A cysteine on the face of a helix marks the middle of this binding site, with a short loop and a β-strand close by. The target was a thioredoxin-like fold domain-containing protein from Cyanophyceae, and the binder was a nanobody. All structures and binding effects described here were computed, and none was measured.

Target sequence: MDTLNIEIIGLNTESRRLLENNVCTAVAKLGVPAKVNCNSDLGEINRRRLRCTPALIVNGQIICQGKILASKQIQSLLLESIG

Starting nanobody: QVQLQESGGGLVQAGGSLRLSCAASGGTSNIALMAWFRQAPGKAREFAAGILISTGFTDYEDSVKGRFTISRDNAKNTMYLQMNSLKPEDTAVYYCAAMERKRSGGEYELSGLGYWGKGTQVTVSS

Folding the sequences together gives this model.
Amino acid sequence: MDTLNIEIIGLNTESRRLLENNVCTAVAKLGVPAKVNCNSDLGEINRRRLRCTPALIVNGQIICQGKILASKQIQSLLLESIG
Amino acid sequence: QVQLQESGGGLVQAGGSLRLSCAASGGTSNIALMAWFRQAPGKAREFAAGILISTGFTDYEDSVKGRFTISRDNAKNTMYLQMNSLKPEDTAVYYCAAMERKRSGGEYELSGLGYWGKGTQVTVSS
């Protein structure tokens, strides 16, 4: 099983930190290794064509933006990314 | 290496309560999350409850929400699972597990659940 590559883009706010907690919990539930990069450079908004932050990107694909998914929702989406 | 030891399992009547403990020892500084999983006879091991070490953030499987409470003693590297209003379907082997996180600048690696205890049996009779 390959390592998941997860990016979380947004200012270091309570909302971003909650998303990080939910991602961490989802990864634990799946039992897979993951690399997580938390990026506060909002210049990325235009470069990646993001409409809202915080944004969750998994293996190069934008999974959600502008909302804080629960760990169960993230778990399901990560599982789909594994295939 | 992290070592996990569960205790507190046993036999209890439906509607009763048990408190499980999981003591972590060894190189515990990189543990980011501790969790309880359970495996009922003939079923896959499933997540029951988890706690993030740095923030105390908790999460629960729907079937135990409101009945189980996970907590941690920050000073003792010990996690607890208070199980109330127990039902026969809660009968399972309960495992303590831990996930490491290694930080490097604005990036970190999550290892998956690399550390597991031996399990403790919980039996809920009708």

Residues are numbered sequentially along each chain, without an antibody numbering scheme. In the starting model, the nanobody's CDR1, CDR2 and framework met the helix bearing the target's Cys24, while CDR3 reached from that helix to the strand spanning Ala34 to Cys38. Each mutant was built on the best design so far, the incumbent, and compared with it. All mutations were in the nanobody.

## Positions 106 and 108

The first mutant combined p.Gly106Tyr and p.Tyr108Trp in CDR3. Gly106 and Tyr108 had made backbone hydrogen bonds to the target's Cys38 and Val36, respectively, and Tyr108 also lay against Val36. The pair was predicted to bind more weakly. Both bonds survived and Trp108 also reached Cys38, so the contacts did not explain the decline.

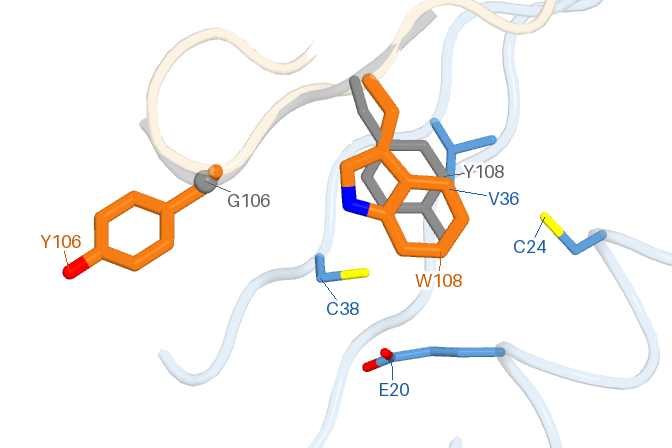
The mutations p.Gly106Tyr and p.Tyr108Trp near the target's Glu20, Cys24, Val36 and Cys38, with old side chains gray, new ones orange and target residues blue. These views use one predicted model apiece and draw its polar contacts as dashes; some don't hold up in repeat predictions, and the text doesn't count them.

## Proline at 112

The mutation p.Gly112Pro replaced a CDR3 glycine that only grazed the target's Gly31–Pro33 loop. The modelled interface deteriorated. Proline settled against the loop, but the bond from Gly106 to the target's Cys38 disappeared. Proline's ring restricts the backbone, and CDR3 may have needed glycine's freedom here.

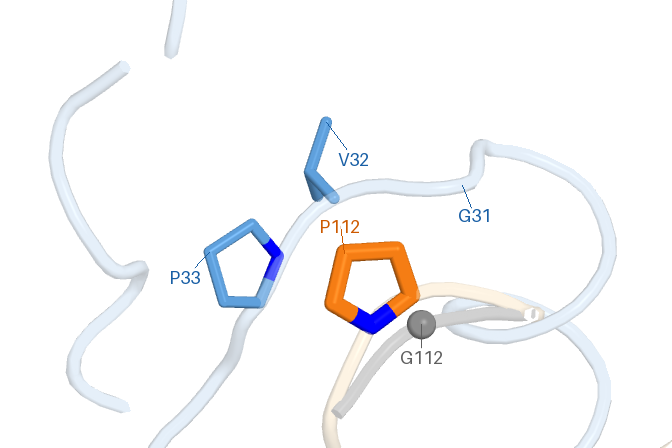
The site of p.Gly112Pro, beside the target's Gly31, Val32 and Pro33.

## Two aromatic positions

Next came p.Phe57Tyr and p.Tyr108His. Phe57 in CDR2 had rested on the target's Leu18 and Asn21, and Tyr108 on Val36. The combination was predicted to be harmful, and the mutant could not be placed reliably on the target. Both rings became more polar, which may have suited their greasy partners less well.

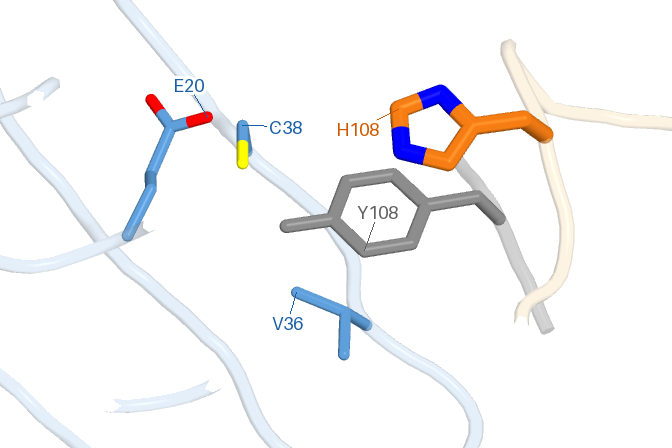
The p.Tyr108His side chain overlaid on the incumbent's pose, near the target's Glu20, Val36 and Cys38.

## Amides at 32 and 99

This mutant carried p.Ala32Asn in CDR1 and p.Met99Gln in CDR3. Ala32 had no consistent partner, while Met99 leaned on the target's Cys24 and Ala28. It was predicted to bind more tightly and became the incumbent.

Gln99 stayed against Ala28 and hydrogen-bonded to the Cys24 backbone, Asn32 brushed Cys24, and the nanobody's Leu113 gained contact with the target's Gly31. Glutamine has roughly methionine's reach but ends in a hydrogen-bonding amide. That plausibly helped, though neither mutation was tested alone.

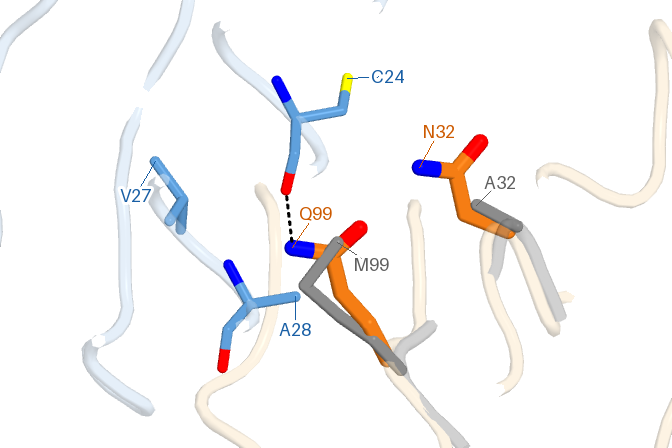
The mutations p.Met99Gln and p.Ala32Asn, with the target's Cys24, Val27 and Ala28.

## The glycines at 106 and 112

Here p.Gly106Asp accompanied p.Gly112Pro. In the new incumbent, Gly106 only skimmed the target's Val36–Cys38 stretch, as Gly112 did the loop. Together they were predicted to diminish binding. Asp106 made a backbone bond to Cys38 and Pro112 met Val32 and Pro33, but Leu113 left the target's Gly31, perhaps displaced by its stiffer neighbour.

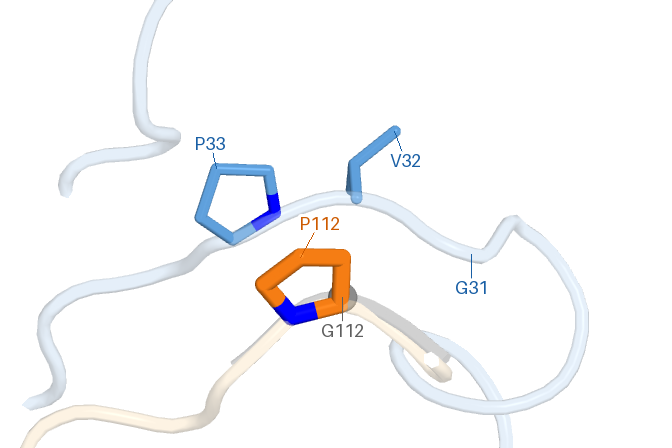
A view of p.Gly112Pro and the target's Gly31, Val32 and Pro33.

## Phenylalanine at 33

In CDR1, p.Leu33Phe enlarged a leucine that sat on the target's Thr25 and Ala28. This was predicted to destabilize the complex. Phe33 kept both partners, but the nanobody's Phe57 lost Leu18 and Asn21, suggesting that the bulkier ring shifted CDR2 away from the helix.

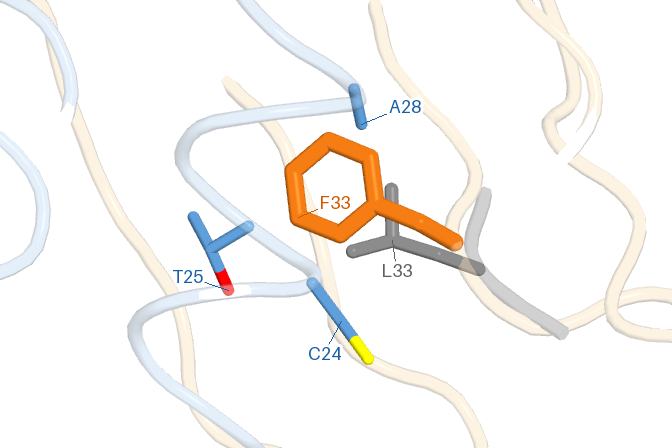
The mutation p.Leu33Phe facing the target's Cys24, Thr25 and Ala28.

## Positions 33 and 107

The same p.Leu33Phe, over Thr25 and Ala28, was paired with p.Glu107Val, at a CDR3 glutamate touching the target's Asn37. Weaker binding was predicted. The new residues kept those partners, but Gln99 lost its bond to the target's Cys24. Crowding by the ring was again a possible cause.

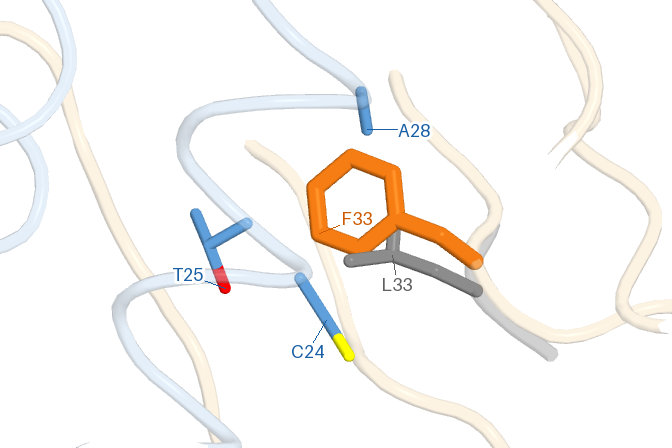
A close-up of p.Leu33Phe with the target's Cys24, Thr25 and Ala28.

## Threonine at 33, arginine at 112

With p.Leu33Thr and p.Gly112Arg, the leucine on the target's helix shrank and the glycine by its loop became long and charged. The pair was predicted to be very harmful, and no dependable binding arrangement emerged. Lost hydrophobic cover, crowding at the loop or both could have been responsible.

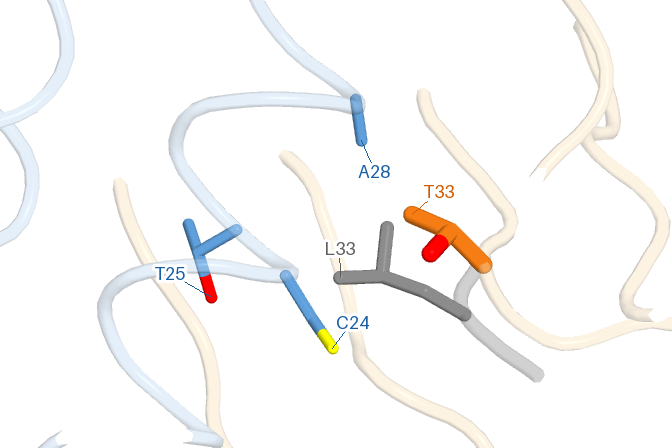
The mutation p.Leu33Thr beside the target's Cys24, Thr25 and Ala28.

## Positions 111 and 113

In CDR3, p.Ser111Ala changed a residue in faint contact with the target's Val32 and Pro33, and p.Leu113Gln changed one covering Ala28 and Gly31. Predicted binding diminished sharply, and the mutant's placement was uncertain. A polar amide was probably a poor match for that nonpolar patch, although the serine's part could not be separated.

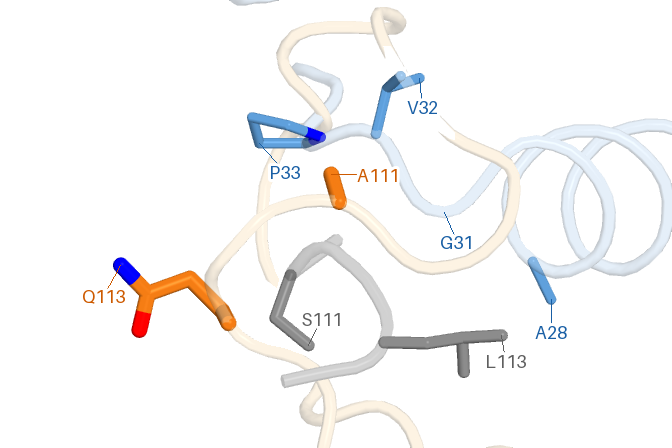
The mutations p.Leu113Gln and p.Ser111Ala overlaid on the incumbent's pose, with the target's Ala28, Gly31, Val32 and Pro33.

## Position 112 on its own

The incumbent next received only p.Gly112Pro, where glycine still lightly touched the target's loop. The change was predicted to be harmful. Proline lay against Val32 and Pro33 with no contact lost elsewhere, so any cost may have come from backbone strain.

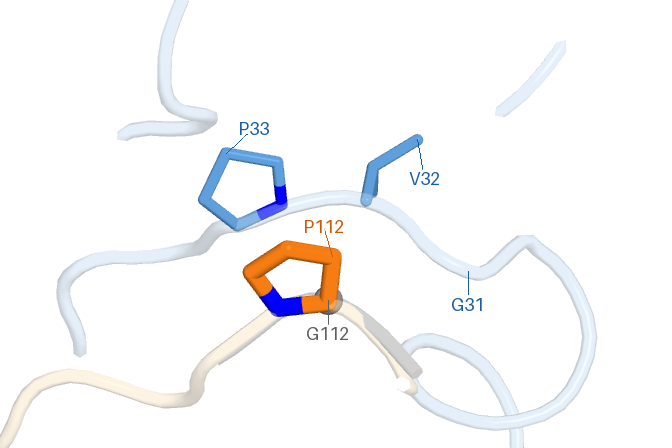
The mutation p.Gly112Pro next to the target's Gly31, Val32 and Pro33.

## Neighbours 106 and 107

This mutant joined p.Gly106Asn to p.Glu107Tyr. The glycine had hovered at the edge of the target's strand, and the glutamate had touched Asn37. The modelled interface improved, and both mutations were carried forward.

The backbone of Asn106 hydrogen-bonded to Asn37, while Tyr107 spread across Lys35 and Asn37. An aromatic ring offers a broad surface for a lysine's hydrocarbon stem, which may have helped, but the gain belonged to the pair.

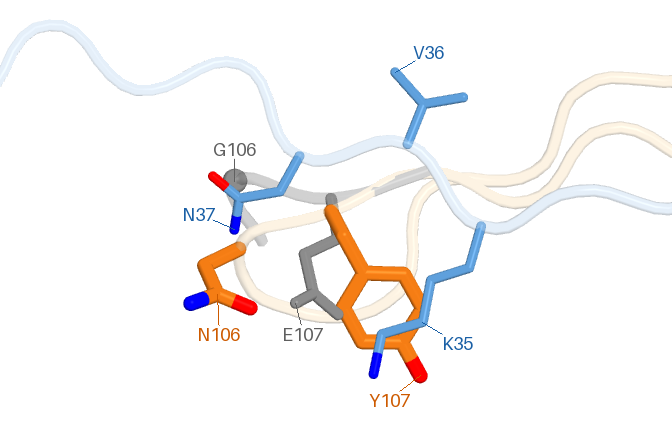
The mutations p.Glu107Tyr and p.Gly106Asn along the target's Lys35, Val36 and Asn37.

## Positions 52 and 111

The mutations p.Leu52Thr and p.Ser111Leu altered a CDR2 leucine resting on the target's Asn21 and the serine near Val32 and Pro33. They were predicted to destabilize the complex. Thr52 hydrogen-bonded to Asn21, but Leu111 found no lasting partner. The nanobody's Leu33 also came off Ala28, and Leu113 off Gly31, losses that seemingly outweighed the new bond.

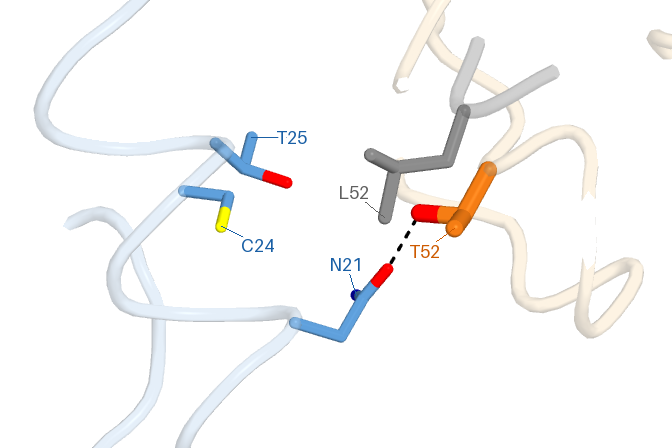
The mutation p.Leu52Thr with the target's Asn21, Cys24 and Thr25.

## Tyrosine at 33

A single mutation, p.Leu33Tyr, replaced the leucine over the target's Thr25 and Ala28. This mutant was predicted to bind much more weakly. Tyr33 held the same partners, yet hydrogen bonds from Asn106 to the target's Asn37 and from Tyr108 to Glu20 vanished. As with phenylalanine, a ring here appeared to unsettle distant contacts.

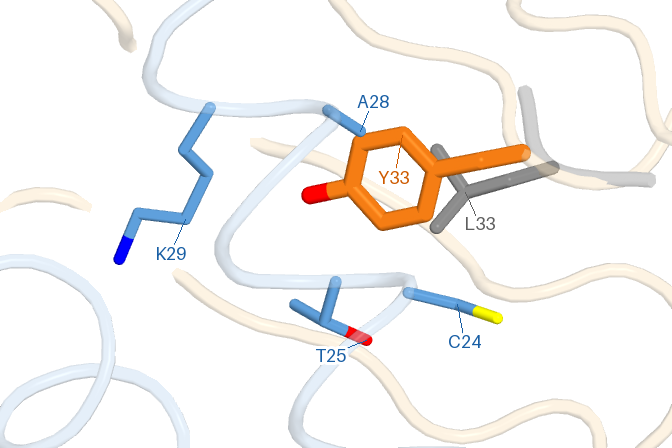
The mutation p.Leu33Tyr among the target's Cys24, Thr25, Ala28 and Lys29.

## Methionine at 101

In CDR3, p.Arg101Met removed the charge from a residue in only marginal contact with the target's Glu20. It was predicted to boost binding and joined the incumbent.

Met101 itself merely brushed Cys24. However, Asn106 traded its bond to Asn37 for a backbone bond with Cys38, and Tyr108 shifted its contact from Cys24 to Cys38. The benefit was probably indirect, with CDR3 seated better along the strand.

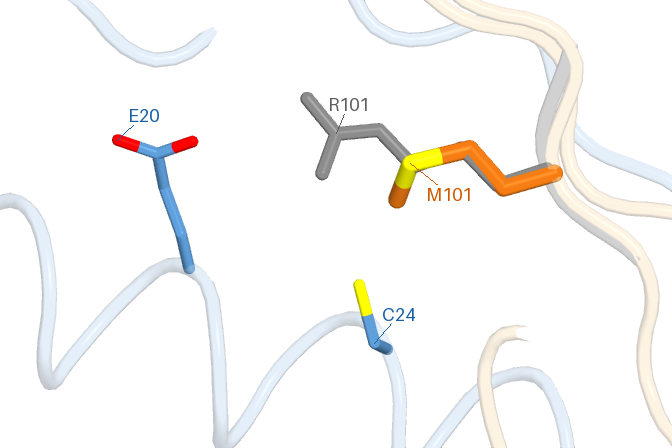
The mutation p.Arg101Met near the target's Glu20 and Cys24.

## Positions 54 and 112

Here p.Ser54Arg, at a CDR2 serine with no regular target contact, came with p.Gly112Pro at the glycine skirting the loop. The modelled interface deteriorated. Arg54 found no partner either. Pro112 met Val32 and Pro33, while the nanobody's Leu110 lost the target's Val36, consistent with a distorted CDR3.

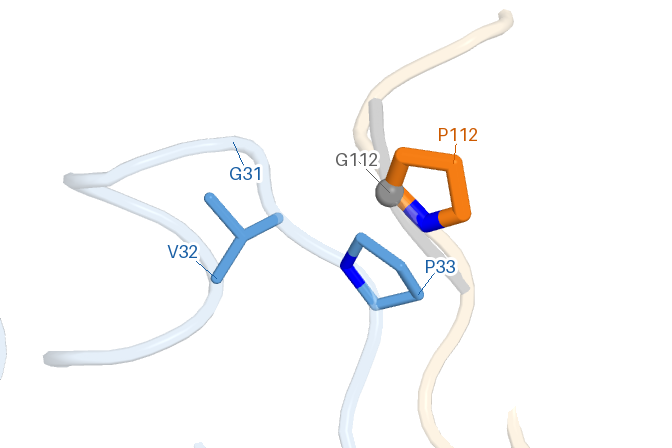
The p.Gly112Pro substitution opposite the target's Gly31, Val32 and Pro33.

## Position 112 with Met101 in place

The mutation p.Gly112Pro was also tried alone on this incumbent, whose glycine still made only glancing contact with the loop. It was predicted to destabilize the complex severely. Pro112 touched Pro33, and Leu52 and Tyr108 gained the target's Cys24. But Gln99 lost its bond to Cys24, Leu110 lost Val36 and Leu113 lost Gly31, again suggesting that proline reshaped CDR3.

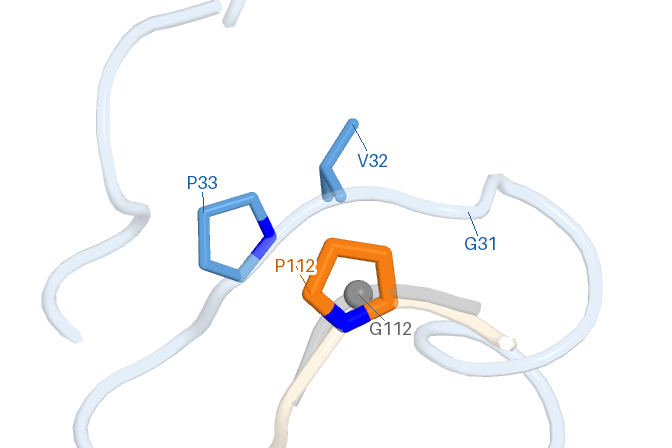
The target's Gly31, Val32 and Pro33 alongside p.Gly112Pro.

## Phenylalanine at 110

The mutation p.Leu110Phe enlarged a CDR3 leucine nestled among the target's Cys24, Val27, Ala34 and Val36, its backbone bonded to Ala34. Far weaker binding was predicted, and the model found no convincing way to seat the mutant. The hollow between helix and strand was probably too tight for a rigid ring.

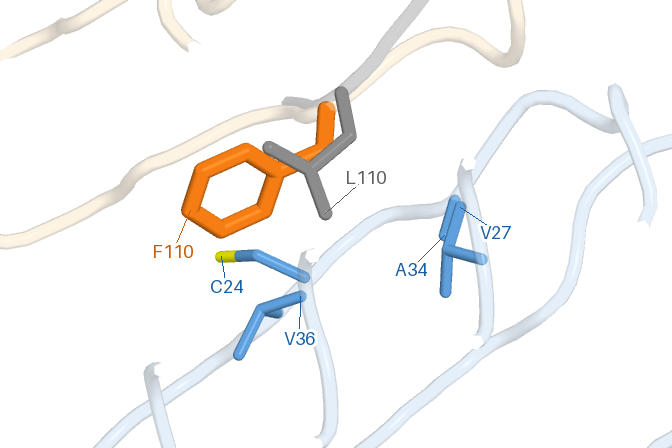
The p.Leu110Phe side chain overlaid on the incumbent's pose, amid the target's Cys24, Val27, Ala34 and Val36.

## The resulting design

The best design carried p.Ala32Asn, p.Met99Gln, p.Arg101Met, p.Gly106Asn and p.Glu107Tyr. It was predicted to bind much more tightly than the starting nanobody, with a confidently modelled interface.

Final sequence: QVQLQESGGGLVQAGGSLRLSCAASGGTSNINLMAWFRQAPGKAREFAAGILISTGFTDYEDSVKGRFTISRDNAKNTMYLQMNSLKPEDTAVYYCAAQEMKRSGNYYELSGLGYWGKGTQVTVSS

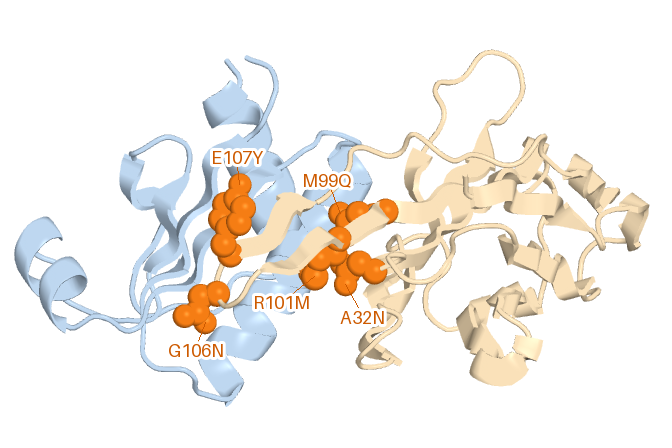
The whole final complex, with the target pale blue, the nanobody pale orange and side chains that differ from the start as orange spheres.

## What this target wants

The predictions favored leucine-sized hydrophobic side chains along the helix: Leu110 between Cys24, Val27 and the strand, Leu33 over Thr25 and Ala28, and Leu113 over Ala28 and Gly31. Leu52 and Phe57 covered the area around the target's Asn21, and Gln99 supplied an amide to bond with the Cys24 backbone.

Along the strand, they favored backbone hydrogen bonds from Asn106, Tyr108 and Leu110 to the target's Cys38, Val36 and Ala34, with Tyr107 against Lys35 and methionine rather than arginine at 101. The nanobody's Asp59 and Asp62 formed salt bridges with the target's Lys29 and Lys72, and Phe47 lay against Lys29, though these positions were never varied.

The predictions argued against aromatic rings at 33 or 110 and proline in place of Gly112. More polar residues at 33, 52, 57, 108 and 113 also fared poorly, but were only tried alongside other mutations. A new local contact was seldom enough when the rest of the modelled interface loosened.